User: The target is a KOW domain-containing protein.

Target sequence: MVRFIKPGRVVIVLSGRNAGKKAVVVKCYDEGSKDRPFAHCLVAGVKKAPLFITPKMHEKKQERRTRVGAFIKYVNYQHILPTRYVVSGDIDFKGVVTDEKMGSVKQRKELRKELRNMMTKKYTSQATVKKGEKAGSLHTKFLFSKLRF

Starting minibinder: GLSGEEQAALDALYERIVAENTVKSYRVARRMINKRLARLILYYGMEHLAATDDAEERFQVAEFILNLLQYHLREAERRRRARQ

A model of the two together, with the target as the first chain:
Amino acid sequence: MVRFIKPGRVVIVLSGRNAGKKAVVVKCYDEGSKDRPFAHCLVAGVKKAPLFITPKMHEKKQERRTRVGAFIKYVNYQHILPTRYVVSGDIDFKGVVTDEKMGSVKQRKELRKELRNMMTKKYTSQATVKKGEKAGSLHTKFLFSKLRF
Amino acid sequence: GLSGEEQAALDALYERIVAENTVKSYRVARRMINKRLARLILYYGMEHLAATDDAEERFQVAEFILNLLQYHLREAERRRRARQ
Repeated sequence: MVRFIKPGRVVIVLSGRNAGKKAVVVKCYDEGSKDRPFAHCLVAGVKKAPLFITPKMHEKKQERRTRVGAFIKYVNYQHILPTRYVVSGDIDFKGVVTDEKMGSVKQRKELRKELRNMMTKKYTSQATVKKGEKAGSLHTKFLFSKLRF
Repeated sequence: GLSGEEQAALDALYERIVAENTVKSYRVARRMINKRLARLILYYGMEHLAATDDAEERFQVAEFILNLLQYHLREAERRRRARQ
């Protein structure tokens, strides 16, 4: 039983086309599933991190710089590194992401659009509010930051 | 950082992984793992471990980190043998 791999945990993907990207655990399959008979999870990740913005930037520039690139995929537990960060209090993916929506190319495409919009809105909201040291804002800030390596 | 007990547990588990995988030394094992991957696992894994207050969960996190290293050591060796 892996208690620290749970919905809301921020992980780093270690292999595949999204290696080095941050993602959030959406759903866990500690015992595997019929199609994936190994421990794995569904993650919603940040493919392209948003850039810093200032109030003086033109509106179109702000919009482009804050657009969050998103991905969603099933990932083997051996291909993720769970971090100390948890965003379950700040970002809730369970109302958006279902296994059914992963079933077709069209549904996955629409799901990625929804995730992009949700994460972009969350980042923009965080960038305009000064909340000091709320744990959620630090954890969400980590999700949208670039890795130090 | 890690407590002395936690560090000793990690060292012992690492030595067991090296022995079980027929890797001759930890130096050889390190060269077989992608350098960036090793840095990611050590930096963010140790940060997670240091932030975990519950003793049982800390051991579970430590064990996960080392099993992750073991997995990637085995994958690096498999890829090396496939090139022979």

Every structure and binding outcome here is predicted, and none is measured. What does the binder mutation Y43H do?

Advisor: Tyr43, on binder helix 2, touches target Phe149 and hydrogen-bonds to target Arg148. With histidine, predicted binding is essentially unchanged. His43 keeps only the Phe149 contact, suggesting that the bond to Arg148 adds little. The starting design remains the running best.

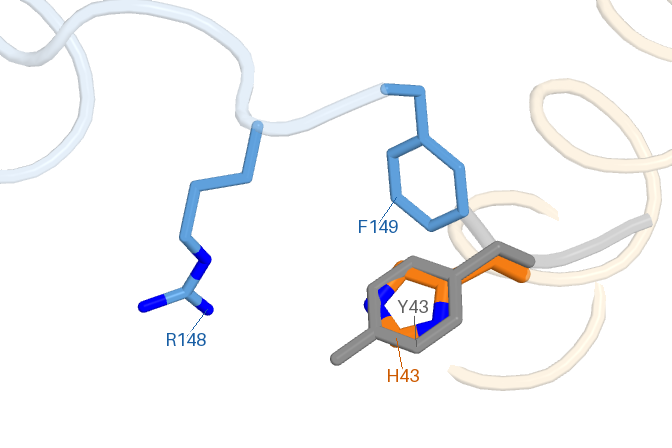
Y43H beside target Arg148 and Phe149, with the old side chain gray, the new one orange and target residues blue. These views use one predicted model apiece and draw its polar contacts as dashes; the text follows the consensus of the predictions, so the two can differ.

User: What about H48F?

Advisor: His48, on helix 2, lies against target Phe4, Pro82, Thr83 and Arg84 and hydrogen-bonds to the Pro82 backbone. The mutation is computed to be neutral and is not kept. Phenylalanine loses the bond but adds contact with target Arg9, perhaps an even trade.

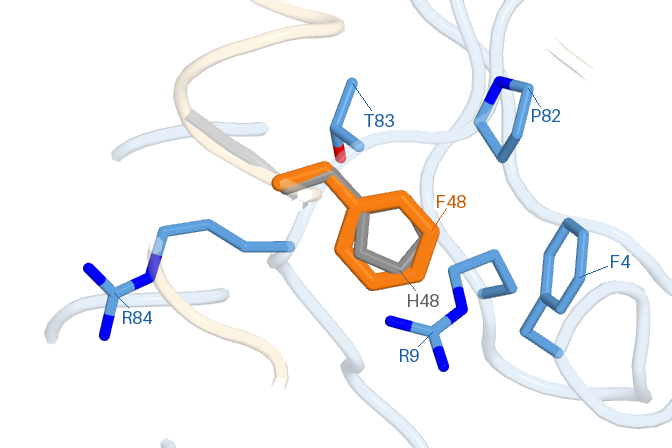
H48F among target Phe4, Arg9, Pro82 and Arg84.

User: And Y43F+A51E+L68Y?

Advisor: Besides Tyr43, this changes Ala51, which touches target Arg84, and helix 3's Leu68, which meets target Leu14, Gln78 and Leu81. The result is a large predicted loss. No reliable binding arrangement emerges. Tyrosine may crowd the space around position 68, but no mutation can be blamed individually.

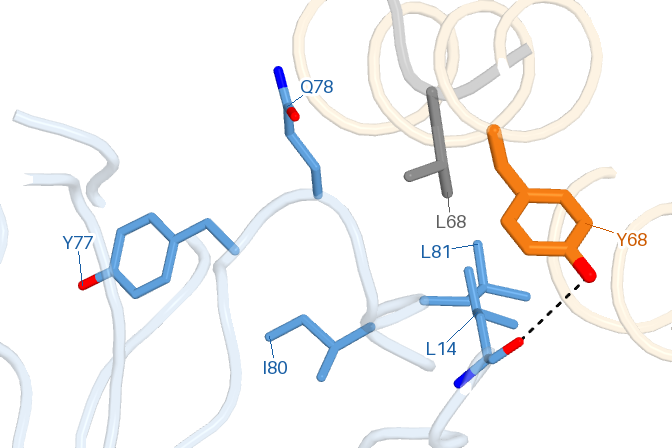
L68Y near target Leu14, Gln78 and Leu81.

User: How does V23A+H48Y+Q60F fare?

Advisor: Val23, on helix 1, has no steady target contact, His48 bonds to target Pro82, and Gln60, on helix 3, touches target Phe4. Predicted binding is improved, and this mutant becomes the running best. Tyr48 keeps histidine's packing and exchanges the backbone bond for one to target Arg9, while Phe60 covers target Met1 and Phe4. Either ring could help, though this mutant cannot separate their effects.

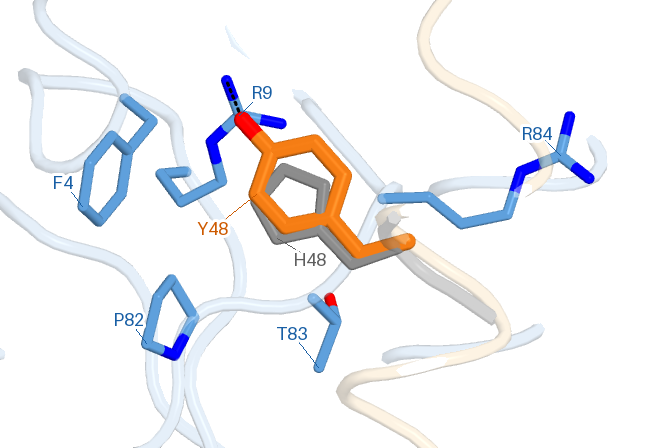
H48Y among target Phe4, Arg9, Pro82 and Arg84.

User: What happens with Y43F+Y48G+A51L?

Advisor: Tyr43 rests on target Phe149, Tyr48 spans the target patch around Phe4 and Pro82, and Ala51 meets target Arg84. By the model, this mutant is far less likely to bind. Its placement is uncertain. Glycine removes the ring and tends to loosen helices, which may contribute.

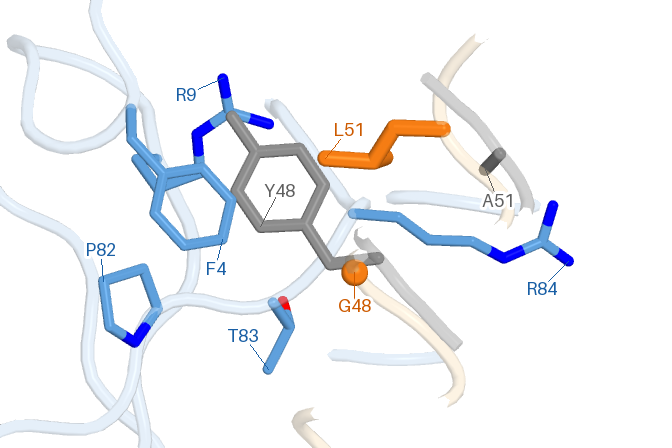
Y48G+A51L near target Phe4, Arg9 and Arg84.

User: And H72Y?

Advisor: His72, on helix 3, touches target Leu14 and hydrogen-bonds to the backbone of target Gln78. Tyrosine is predicted to stabilize the complex and joins the running best. It keeps those contacts and adds a hydrogen bond to target Ser15, while binder Glu57 gains a salt bridge to target Arg9. The larger, less polar ring may cover Leu14 better.

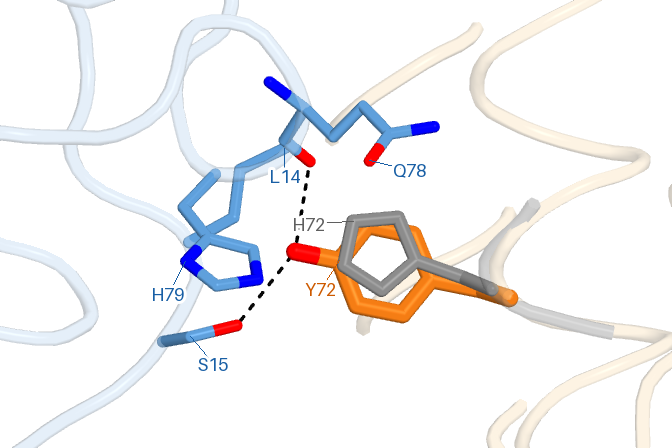
H72Y beside target Leu14, Ser15 and Gln78.

User: What does R39G do?

Advisor: Arg39, on helix 2, only grazes target Phe149. Predicted binding holds steady, and the mutation is not kept. Glycine remains at the fringe, and binder Arg36 now leans on Phe149, so the Arg39 side chain seems dispensable.

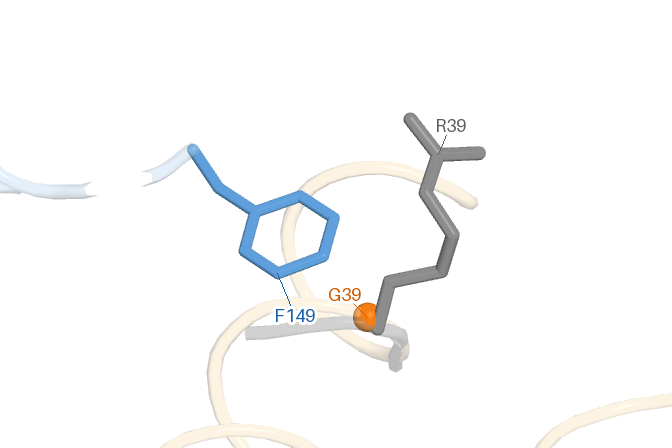
R39G beside target Phe149.

User: How about Y48L+F59K+F60E?

Advisor: Tyr48 bonds to target Arg9, Phe60 touches target Phe4, and binder Phe59 has no consistent target partner. The combination is computed to be unfavorable. Leu48 loses target Arg9 and Arg84, while Glu60 leaves Phe4 for a salt bridge with target Arg3. That charge pair probably cannot replace the lost aromatic packing.

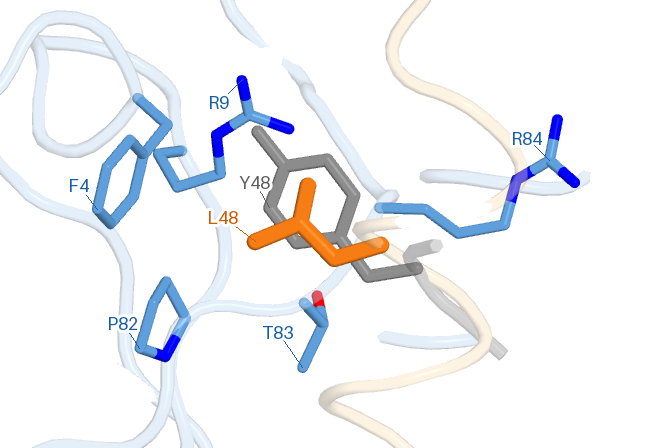
Y48L among target Phe4, Arg9, Pro82 and Arg84.

User: And Y44M+E47P+L68I?

Advisor: On helix 2, Tyr44 nestles among target Ile12, Phe142, Leu147 and Phe149, and Glu47 hydrogen-bonds to target Tyr85. Leu68 sits against target Leu14 and Leu81. Predicted binding is sharply reduced. There is no dependable structure to explain why, though proline within a helix is a plausible cause, as is losing the Tyr44 ring.

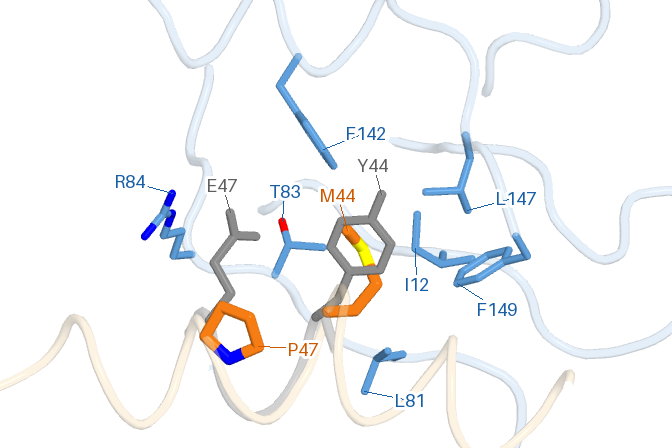
Y44M+E47P near target Ile12, Arg84, Phe142 and Phe149.

User: What does the reversion Y48H do?

Advisor: Tyr48 contacts target Phe4, Pro82, Thr83 and Arg84 and bonds to target Arg9. Restoring histidine is predicted to destabilize the complex greatly. His48 regains the Pro82 backbone bond but loses Arg9. Binder Glu57 also loses its Arg9 bridge, and binder Phe60 leaves Phe4. This isolates tyrosine's value in the running best and suggests that it supports neighboring contacts too.

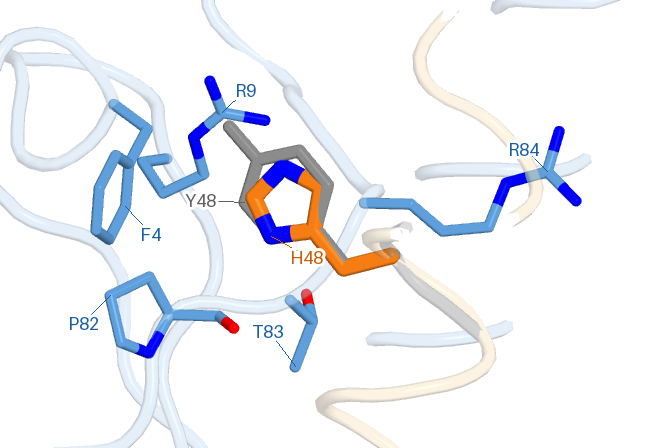
Y48H among target Phe4, Arg9, Pro82 and Arg84.

User: What about Y72F?

Advisor: Tyr72 lies on target Leu14 and hydrogen-bonds to target Ser15 and Gln78. Predicted binding is about the same, so tyrosine stays. Phe72 keeps Leu14 without the hydrogen bonds, implying that the ring matters more than the hydroxyl.

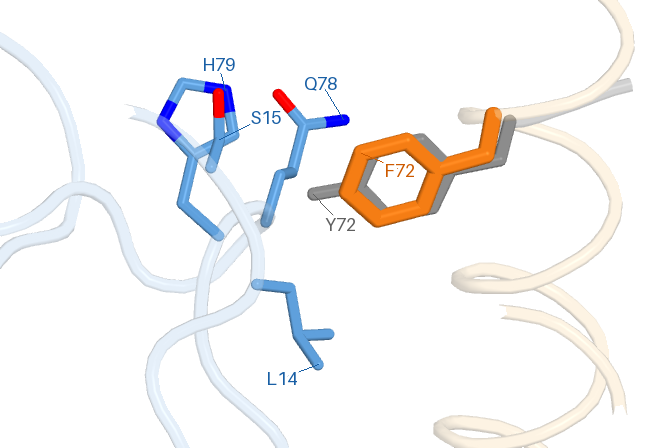
Y72F beside target Leu14, Ser15 and Gln78.

User: And Y72R?

Advisor: This replaces the same ring over target Leu14 with a flexible, charged chain. The mutant is less likely to bind, by the model. Arg72 bonds to the Leu14 backbone but gives up packing against that residue, again suggesting that hydrophobic coverage is what counts here.

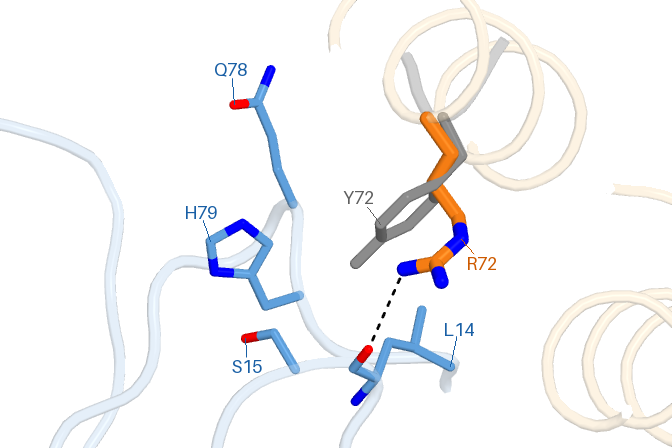
Y72R beside target Leu14, Ser15 and Gln78.

User: How does R36I+L37Y+E57K fare?

Advisor: On helix 2, Arg36 bonds to the backbone of target Phe149 and Leu37 touches target Leu14. On helix 3, Glu57 pairs with target Arg9. The set is computed to be highly unfavorable. The binder cannot be placed reliably. Lysine might repel Arg9, but the other mutations could matter as much.

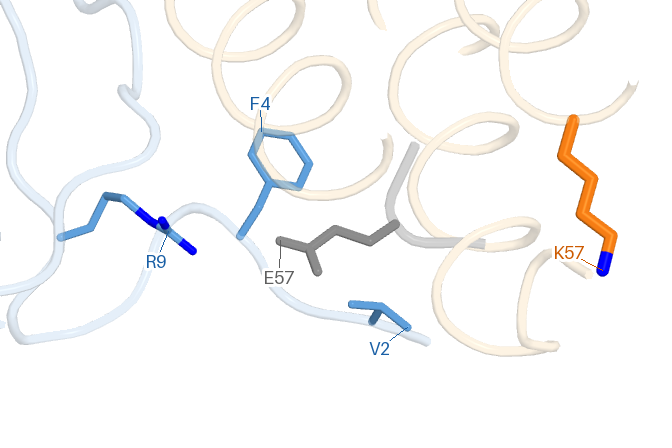
E57K, laid onto the earlier design's pose, near target Val2, Phe4 and Arg9.

User: What happens with A51D+E57D+Y72H?

Advisor: Ala51 touches target Arg84, Glu57 meets target Val2 and Arg9, and Tyr72 engages target Leu14, Ser15 and Gln78. The predicted loss is large. Asp51 forms a salt bridge with Arg84, the shorter Asp57 switches to target Arg3, and His72 loses Ser15. The new charge pairs apparently cannot offset the smaller ring and lost Arg9 bridge, and aspartate may also weaken the helices.

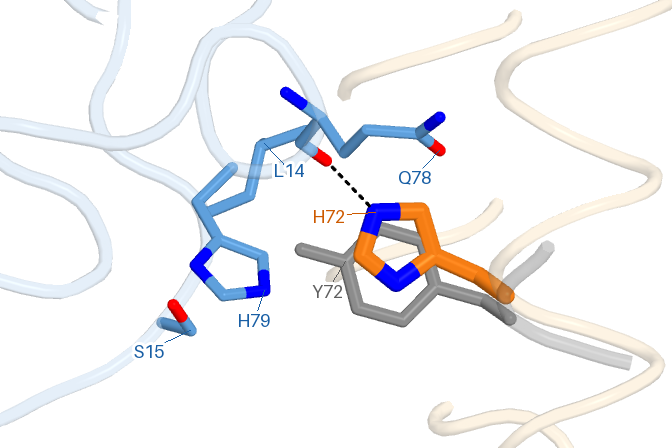
Y72H beside target Leu14, Ser15 and Gln78.

User: And Y48E+E57V+F60W?

Advisor: Tyr48 and Glu57 hold target Arg9, while Phe60 rests on target Phe4. Predicted binding is greatly reduced. No trustworthy arrangement appears, so the cause is unclear, though removing the ring at 48 and the charge at 57 could undo the grip around Arg9.

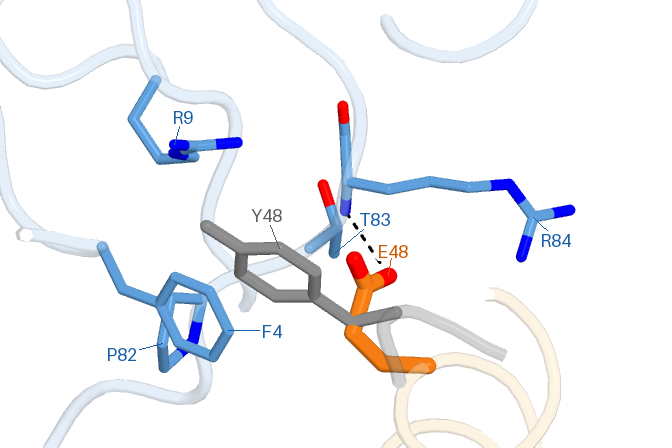
Y48E among target Phe4, Arg9, Pro82 and Arg84.

User: What does Y48I do?

Advisor: Tyr48 reaches from target Pro82, Thr83 and Arg84 across to target Phe4 and Arg9. Isoleucine is predicted to destabilize the complex strongly. It retains the Pro82 to Arg84 stretch but misses Phe4 and Arg9, so hydrophobicity without the ring's reach seems insufficient.

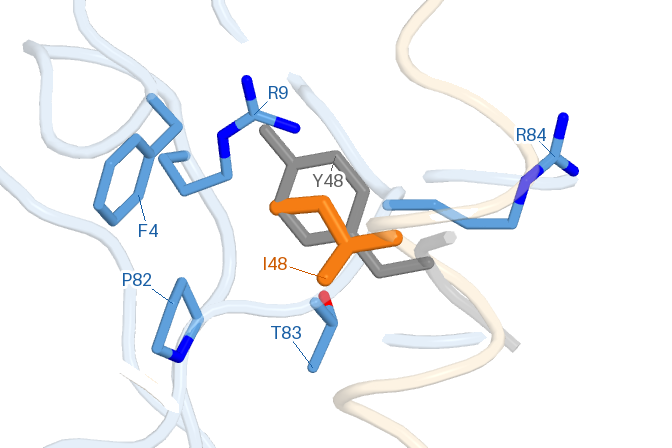
Y48I among target Phe4, Arg9, Pro82 and Arg84.

User: How about Y44F+Y48L+Y72H?

Advisor: Tyr44 sits in the hydrophobic patch around target Ile12 and Phe149, Tyr48 bonds to target Arg9, and Tyr72 covers target Leu14. Predicted binding is reduced. Phe44 trades Phe149 for target Leu81 and Thr83, Leu48 keeps only target Pro82 and Thr83, and His72 loses target Ser15. The single mutants point to positions 48 and 72 as likely causes, leaving the effect of Y44F unknown.

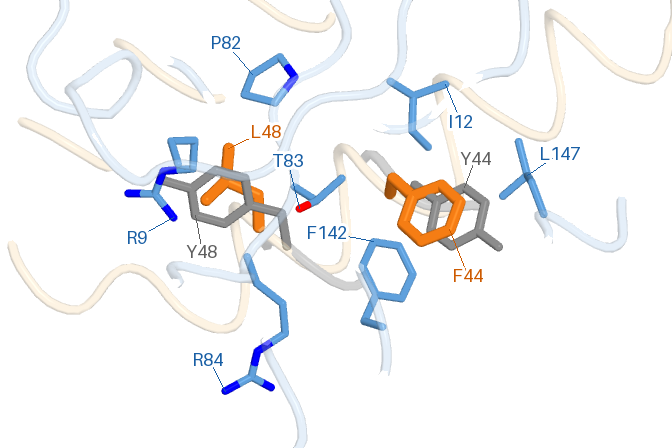
Y44F+Y48L near target Arg9, Ile12, Pro82 and Phe142.

User: Which design is best overall, and what does this target want?

Advisor: The best carries V23A+H48Y+Q60F+H72Y, a large predicted gain over the start.

Final sequence: GLSGEEQAALDALYERIVAENTAKSYRVARRMINKRLARLILYYGMEYLAATDDAEERFFVAEFILNLLQYYLREAERRRRARQ

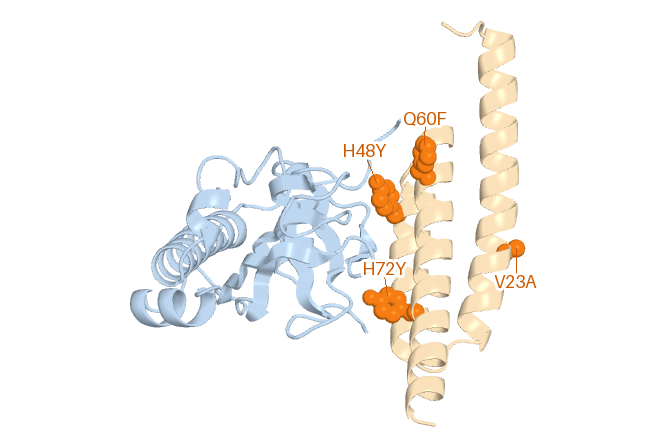
The final complex, with the target pale blue, the binder pale orange and side chains that differ from the start as orange spheres.

The predictions favor aromatic side chains on binder helices 2 and 3. Position 48 does best with tyrosine, which spans target Phe4 and Pro82 to Arg84 while hydrogen-bonding to target Arg9. Position 72 favors tyrosine or phenylalanine over target Leu14.

The modelled interface also places Tyr44 against target Ile12 and Phe142, Phe60 and Phe64 on target Phe4, and Leu68 against target Leu14 and Leu81. Glu47 bonds to target Tyr85, and Glu57 pairs with target Arg9. These are sensible to retain, although no mutant isolates their contributions. Binder positions 39 and 43 each tolerate the single replacement tried.

The predictions argue against histidine or aliphatic residues at 48, and histidine or arginine at 72. Less certainly, since the evidence comes from combined mutations, they discourage proline at 47, a bulky ring at 68, positive charge at 57, and giving up aromatic packing for new salt bridges.